# Designing a minibinder against YbaQ

The surface this binder covered on YbaQ, a putative bacterial helix-turn-helix transcriptional regulator, is built from helices and neighboring loops. It mixes hydrophobic side chains, including phenylalanine, leucine and isoleucine, with polar and charged ones.

The target sequence: MSETDTRVSHPGLILKASFMDPLGISINRLARLIHVPPNRISAIVNGKRAITADTALRLERFFGIAAKNWMHLQADYDLDVERRESWLKIAASITPGNKKA

The starting design, an 88-residue minibinder: SLSEKEREENKEKAYKILLFNFLRNPKRAEELLNSPDDEEDIDIEKFSPKLRKMVEEIMYLYELSEEEMREVLREIKEELRRRRREAQ

Co-folded model of the target and the binder:
Amino acid sequence: MSETDTRVSHPGLILKASFMDPLGISINRLARLIHVPPNRISAIVNGKRAITADTALRLERFFGIAAKNWMHLQADYDLDVERRESWLKIAASITPGNKKA
Amino acid sequence: SLSEKEREENKEKAYKILLFNFLRNPKRAEELLNSPDDEEDIDIEKFSPKLRKMVEEIMYLYELSEEEMREVLREIKEELRRRRREAQ
């Protein structure tokens, strides 16, 4: 068994594990409370859909967490995924702009 | 850029969320209860990887400093001790 890596979490997993589950709030109930379709919450908490600005503002109103912080977590996740998947190819194909001065 | 009032409100919100997390997870509660006492403040870096990650995520989301998070965790530790004594 390999050691557990502390990877950047999809913010929807944080929403589910750290907020919804402890408070006993189901996917359907959160969707009703913040006026979005339940399948949006389901996709978000399963890491299949990004938290958009619209959703972040609704979560800010409900949980009192600044929407920008949800958006920053989403950006960190997106970068972590892209770096893991693409960084070697990106770096191999692009000359850093500060080297050919 | 957060006012003093906004920072206190964020600590209160973090307190509620974290307290529920600890109440629903006995292993995490025991980890906090067994953390160093007294003058030695709570050392978030000594938590298990999963607990540390959760604490850091909540600290980020509510824009708490490490000192503010330690204050919240101390209050939770005291509340968990109180509940354990009453449940004896």
């Amino acid at each position: 068994m390999s050691e557990t890596d502390t990877r950047v979490s999809h913010p929807g997993l944080i929403l589910k594990a750290s907020f919804m589950d402890p408070l006993g709030i189901s996917i359907n109930r959160l969707a009703r409370l913040i006026h979005v379709p339940p399948n949006r919450i389901s996709a978000i908490v399963n890491g299949k859909r990004a938290i958009t600005a619209d959703t972040a503002l609704r979560l800010e109103r409900f949980f009192g967490i600044a929407a920008k912080n949800w958006m920053h977590l989403q950006a960190d996740y997106d970068l972590d995924v892209e770096r893991r998947e693409s960084w070697l190819k990106i770096a191999a194909s692009i000359t850093p702009g500060n080297k050919k001065a | 850029s957060l006012s003093e009032k906004e920072r206190e409100e964020n600590k209160e919100k973090a307190y509620k969320i974290l307290l529920f997390n600890f109440l629903r997870n006995p292993k995490r509660a025991e980890e906090l209860l067994n953390s160093p006492d007294d003058e030695e403040d709570i050392d978030i870096e000594k938590f298990s990887p999963k607990l540390r990650k959760m604490v850091e995520e909540i600290m980020y989301l509510y824009e708490l400093s490490e000192e503010e998070m330690r204050e919240v965790l101390r209050e939770i530790k005291e509340e968990l001790r109180r509940r354990r004594r009453e449940a004896q």

The binder met this surface mainly through its first and third helices. A script chose the mutations and made each variant from the best design so far. Every structure was modeled, and every binding outcome was predicted from those models rather than measured.

1. The first variant combined F20W and E63R. Binder F20, in helix 1, rested against target P22 and L23, while E63, in the loop after helix 3, formed a salt bridge with target K68 and a hydrogen bond with N69. The model said the pair greatly weakened the interface. It found no reliable placement for the binder, and this variant alone could not separate the two mutations.

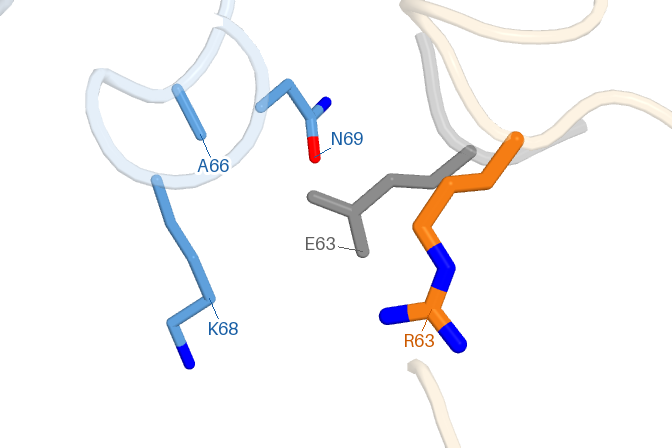
E63R near target A66, K68 and N69, with the old side chain in gray, the new one in orange and target residues in blue. Here and below, any dashes link polar atoms that lie close in one sampled model; only those that persist from model to model count as bonds in the text.

2. Next came F20W alone, enlarging the ring that lay against target P22 and L23. With tryptophan swapped in, the design ended up a weaker predicted binder. W20 reached the same residues, but binder R24 lost its hydrogen bond to the backbone of target D21. The larger ring may have nudged helix 1 without offering anything in return.

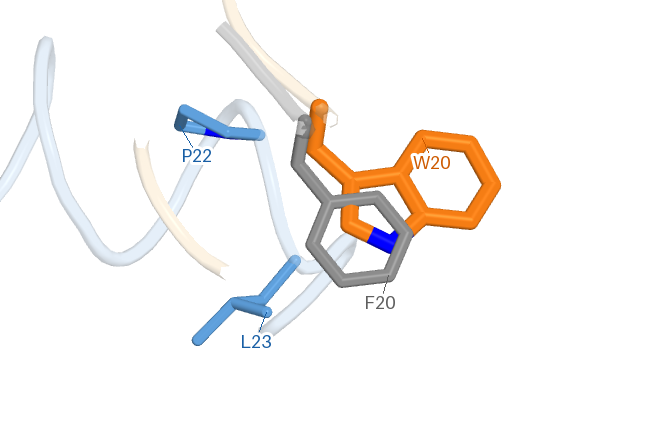
F20W beside target P22 and L23.

3. K53M, E57R and Y60E all fell in helix 3. K53 had hydrogen-bonded to target S9, E57 had touched target I14, and Y60 had lain across target N69, H72 and L73, hydrogen-bonding to H72. Predicted affinity was greatly diminished versus the starting design, with no dependable bound arrangement. Removing an aromatic ring while changing the charge at each position may have been too disruptive.

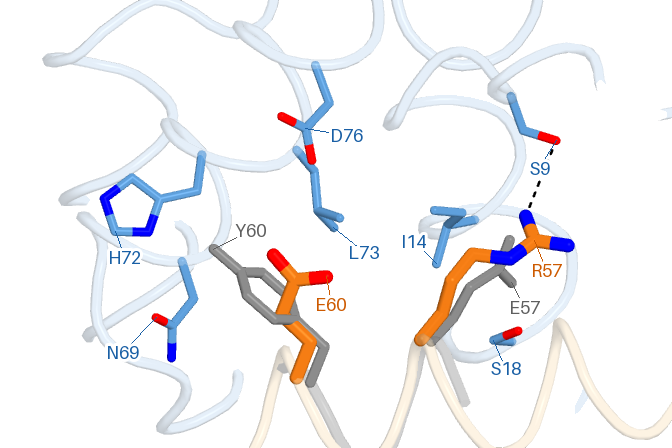
Y60E and E57R with target S9, I14, S18, N69, H72, L73 and D76.

4. E63R alone reversed the charge of the loop residue that bonded with target K68 and N69. According to the model, this weakened the interface severely and left the binder's position uncertain. A plausible reading is that the starting design relied on the salt bridge, and arginine instead put a positive charge near the target's lysine.

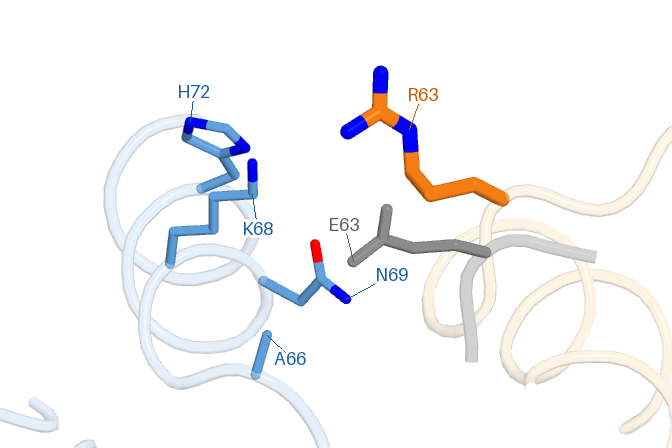
E63R with target A66, K68, N69 and H72.

5. This variant carried K13Q, Y60Q and E71R. K13, in helix 1, had touched target G64, Y60 had covered target N69, H72 and L73, and E71, in helix 4, had no lasting target contact. With these swaps, the binder was expected to bind more weakly. Q13 only grazed target F63, Q60 kept target L73 and hydrogen-bonded to D76, and R71 stayed off the interface. The contacts did not reveal which mutation was responsible.

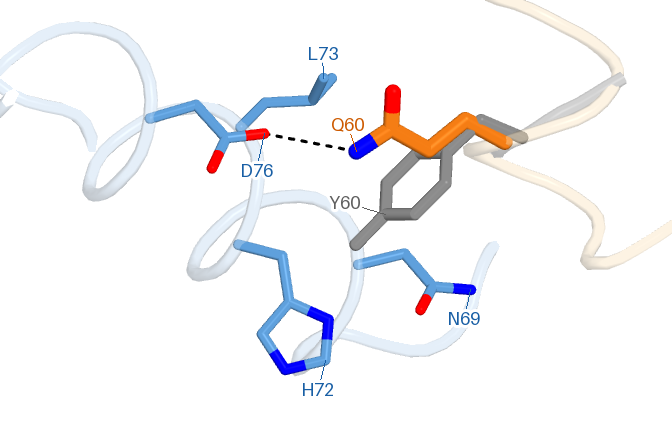
Y60Q among target N69, H72, L73 and D76.

6. F20W was paired with its helix 1 neighbor N21I. F20 had contacted target P22 and L23, and N21 only P22. Predicted affinity was greatly improved, and both mutations were carried forward. I21 nestled against target P22 and L23, with W20 also on L23. Binder R24 moved its hydrogen bond from the backbone of target D21 to that of L23, and binder N25 bonded to the backbone of target P22, although binder K53 let go of target S9. Since F20W alone had hurt, adding N21I made the difference, probably by matching a hydrophobic patch with a hydrophobic side chain. Whether it needed the tryptophan was not established.

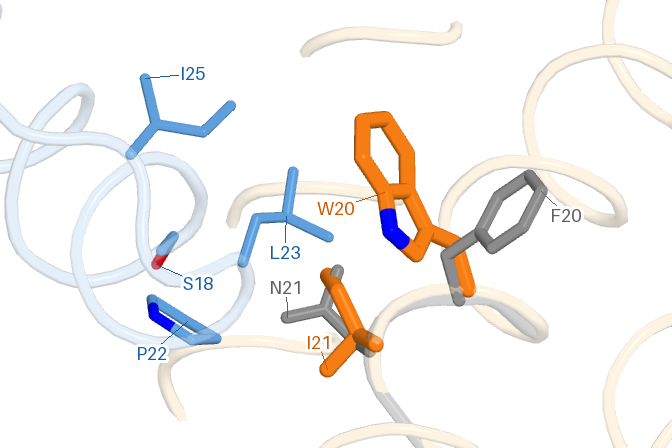
N21I and F20W near target S18, P22, L23 and I25, with the old binder laid onto the new pose.

7. I17M, I21K and M54Q came together. In helix 1, I17 had sat against target F19, L23 and F63, and I21 against target P22 and L23. In helix 3, M54 had touched target S18. The model said the interface was far weaker and could not settle on a complex. A charged lysine on the hydrophobic patch was a natural suspect, though the other mutations may have contributed.

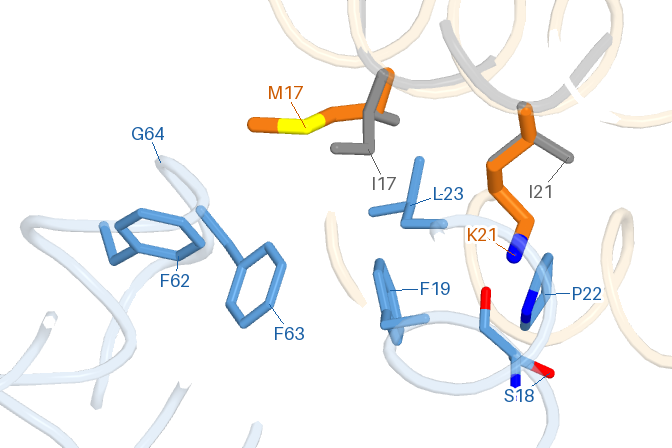
I17M and I21K near target F19, P22, L23 and F63, with the variant laid onto the earlier design's pose.

8. I21L and M54L changed the side chains facing target P22 and L23, and target S18, respectively. With both leucines in, the design ended up a much weaker predicted binder. L21 kept its partners, but L54 scarcely reached target S18. Binder E57 also lost target I14, and binder L61 no longer pressed against target N69 and W70. Both positions stayed hydrophobic, so a change of shape at one or both probably unseated helix 3.

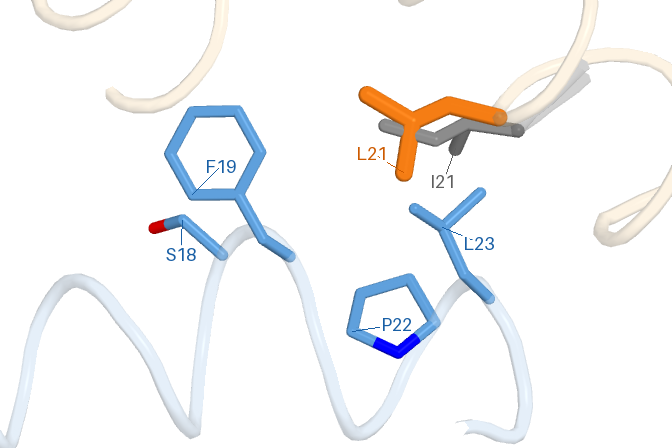
I21L with target S18, F19, P22 and L23.

9. The next mutations were R24Y, R28A and E57M. R24 had touched target L23 and bonded to its backbone, R28 in helix 2 had leaned on target P22, and E57 had contacted target I14 and hydrogen-bonded to S18. Computed affinity fell far below that of the best design so far. Y24 lay against target G24, A28 made no stable contact, and M57 kept only target I14. The lost hydrogen bonds could explain part of the drop.

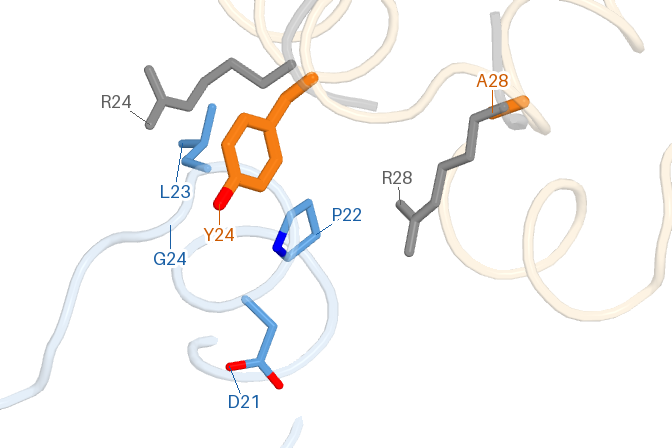
R24Y and R28A beside target D21, P22, L23 and G24.

10. E63Y replaced the glutamate that paired with target K68 and hydrogen-bonded to N69. The model said it weakened the interface sharply. Y63 hydrogen-bonded to target N69 and H72, but the salt bridge was gone, binder L61 lost target W70, and binder Y62 lost target F19. Neutral hydrogen bonds apparently could not stand in for an acidic partner to target K68.

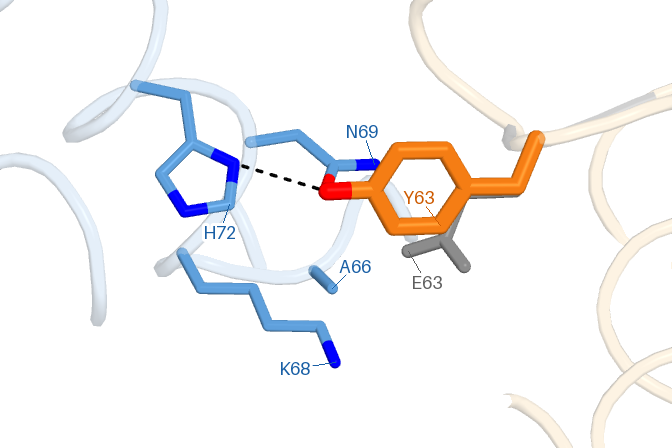
E63Y near target A66, K68, N69 and H72.

11. R28F, Y60Q and Y62H were tried together. R28 had touched target P22, and Y60 target L23. Y62, at the end of helix 3, had rested on target F19 and I65 and bonded to the backbone of F63. These swaps left a far weaker binder in the prediction. F28 had no persistent contact, Q60 met target L73, and H62 kept only target I65. Binder E63 also lost its bonds to target K68 and N69, suggesting that this end of the interface had loosened.

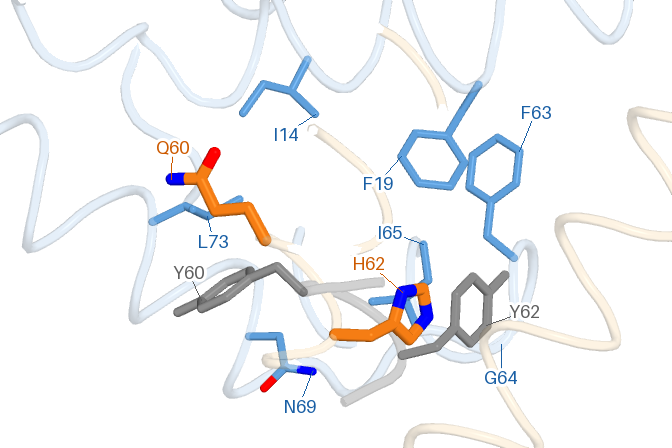
Y62H and Y60Q with target F19, F63, I65, N69 and L73.

12. This variant combined K13Q, Y62L and E63R. K13 had touched target G64, Y62 had engaged target F19, I65 and F63, and E63 had held target K68 and N69. Predicted affinity improved over the best design so far, and all three were kept. Q13 lay against target I65 and hydrogen-bonded to N69 and the backbone of A66. L62 contacted target I65 and N69, and R63 rested on target H72. In helix 1, binder N10 bonded to target N69, and binder E6 took over the salt bridge with target K68. That handover may explain why E63R was tolerated here, though no single mutation could be credited with the gain.

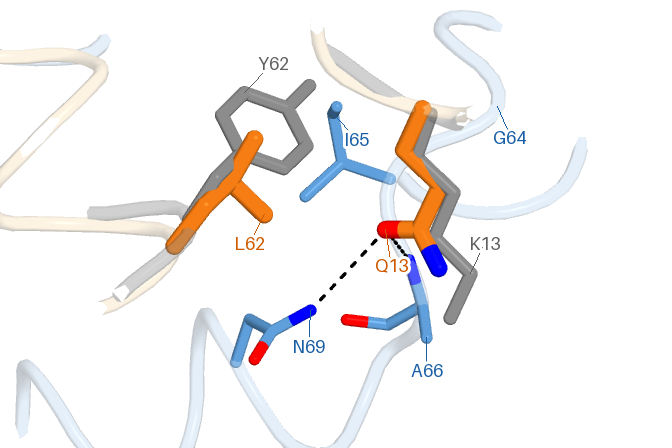
Y62L and K13Q near target G64, I65, A66 and N69, with the old binder laid onto the new pose.

13. Y60F removed the hydroxyl from a tyrosine that now touched target I14 and L73 and hydrogen-bonded to D76. The model said the interface was about as strong as before, and the mutation was not kept. F60 contacted only target L73, which suggested that the bond to D76 added little.

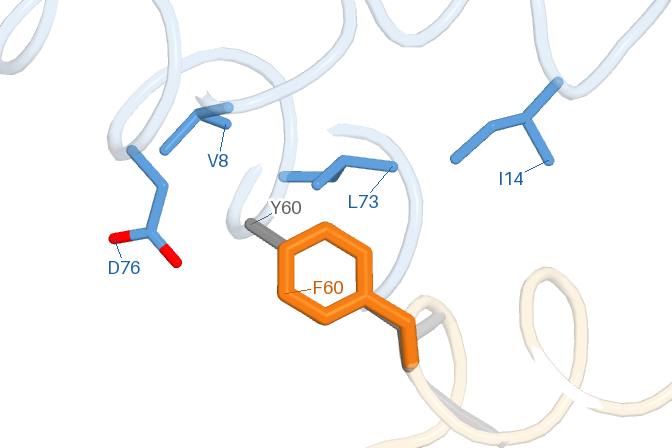
Y60F among target V8, I14, L73 and D76.

14. I21N restored the original asparagine where isoleucine had covered target P22 and L23. With it swapped back, the design ended up a weaker predicted binder. N21 only brushed those residues, supporting the idea that this patch preferred a hydrophobic partner to a small polar one.

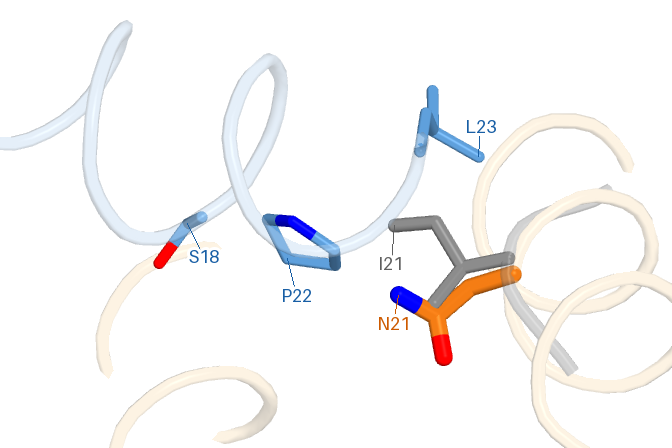
I21N beside target S18, P22 and L23.

15. I21M put a longer, more flexible side chain over target P22 and L23. Predicted affinity was diminished versus the best design so far. M21 kept both contacts and reached target F19, but binder N10 and N25 lost their hydrogen bonds to the target, and binder W20 parted from target F63. Compact, branched isoleucine may have seated helix 1 better.

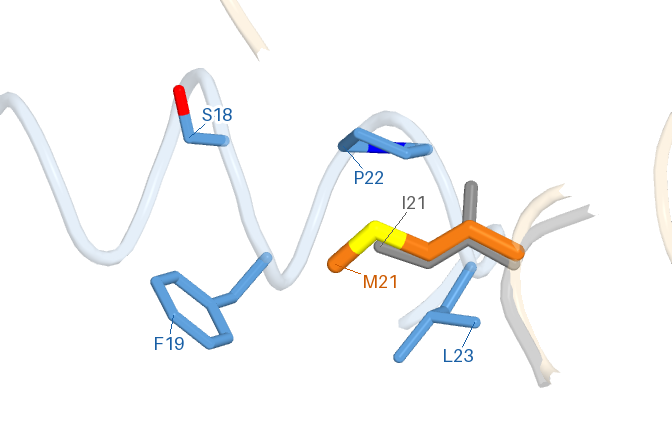
I21M with target S18, F19, P22 and L23.

16. Y60R and L62F altered helix 3, where Y60 had engaged target I14, L73 and D76, and L62 had touched target I65 and N69. The model put the interface at about the same strength, so neither was carried forward. Binder R60 kept target L73, and the new phenylalanine kept target I65. Binder Q13 and I17 lost contact with I65, and Q13 its bond to target N69. The contacts did not explain why these losses cost so little.

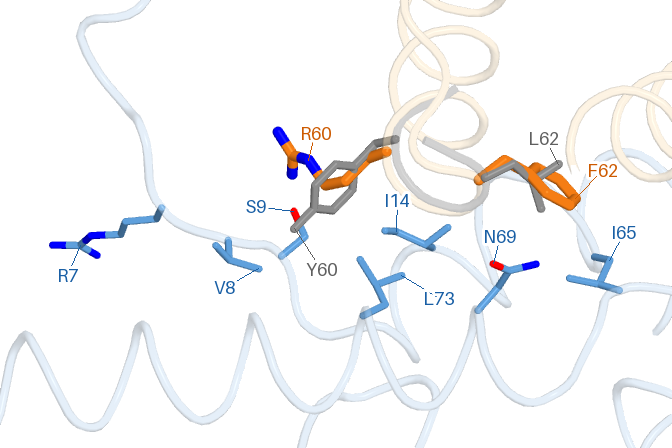
Y60R and L62F near target S9, I14, I65, N69 and L73.

17. Y60Q alone replaced the tyrosine that lay against target I14 and L73 and bonded to D76. With glutamine swapped in, the design ended up a stronger predicted binder, and the mutation was kept. Q60 stayed on target L73 and hydrogen-bonded to both the side chain and backbone of target S9. Its amide, able to donate and accept hydrogen bonds, probably suited that loop. The earlier variants containing Y60Q had carried other mutations and had not made these bonds.

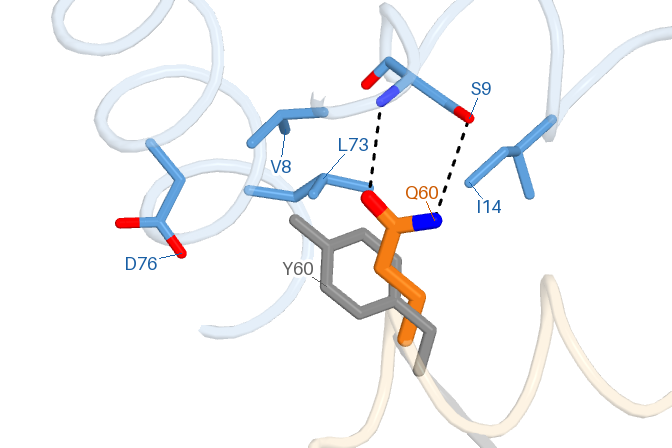
Y60Q with target V8, S9, I14, L73 and D76.

That last variant was the best overall, carrying K13Q, F20W, N21I, Y60Q, Y62L and E63R. Its interface was modeled with confidence, and it was predicted to bind far better than the starting design.

The final sequence: SLSEKEREENKEQAYKILLWIFLRNPKRAEELLNSPDDEEDIDIEKFSPKLRKMVEEIMQLLRLSEEEMREVLREIKEELRRRRREAQ

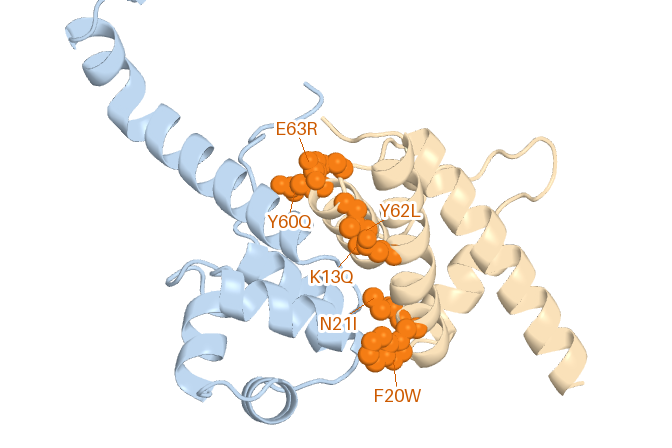
The whole final complex, with the target in pale blue, the binder in pale orange and side chains that differ from the start as orange spheres.

Against YbaQ, the predictions favored a closely fitted hydrophobic center. Binder I17, W20 and I21 covered the region around target F19, P22 and L23, while binder L61 reached target F19, I65, W70 and L73, supported by binder M54, I58 and L62. The clearest preference was for isoleucine at binder position 21, where it beat both asparagine and methionine.

Around that center, the predictions favored polar partners: an acid for target K68, supplied from binder position 63 or 6, amides at binder positions 10 and 13 for target N69, and glutamine at the otherwise fairly tolerant binder position 60 for target S9. Binder R24, N25 and E57 added further hydrogen bonds. The predictions argued against putting polar or charged side chains on the hydrophobic patch, treating hydrophobic residues as interchangeable, and leaving target K68 without an acidic partner.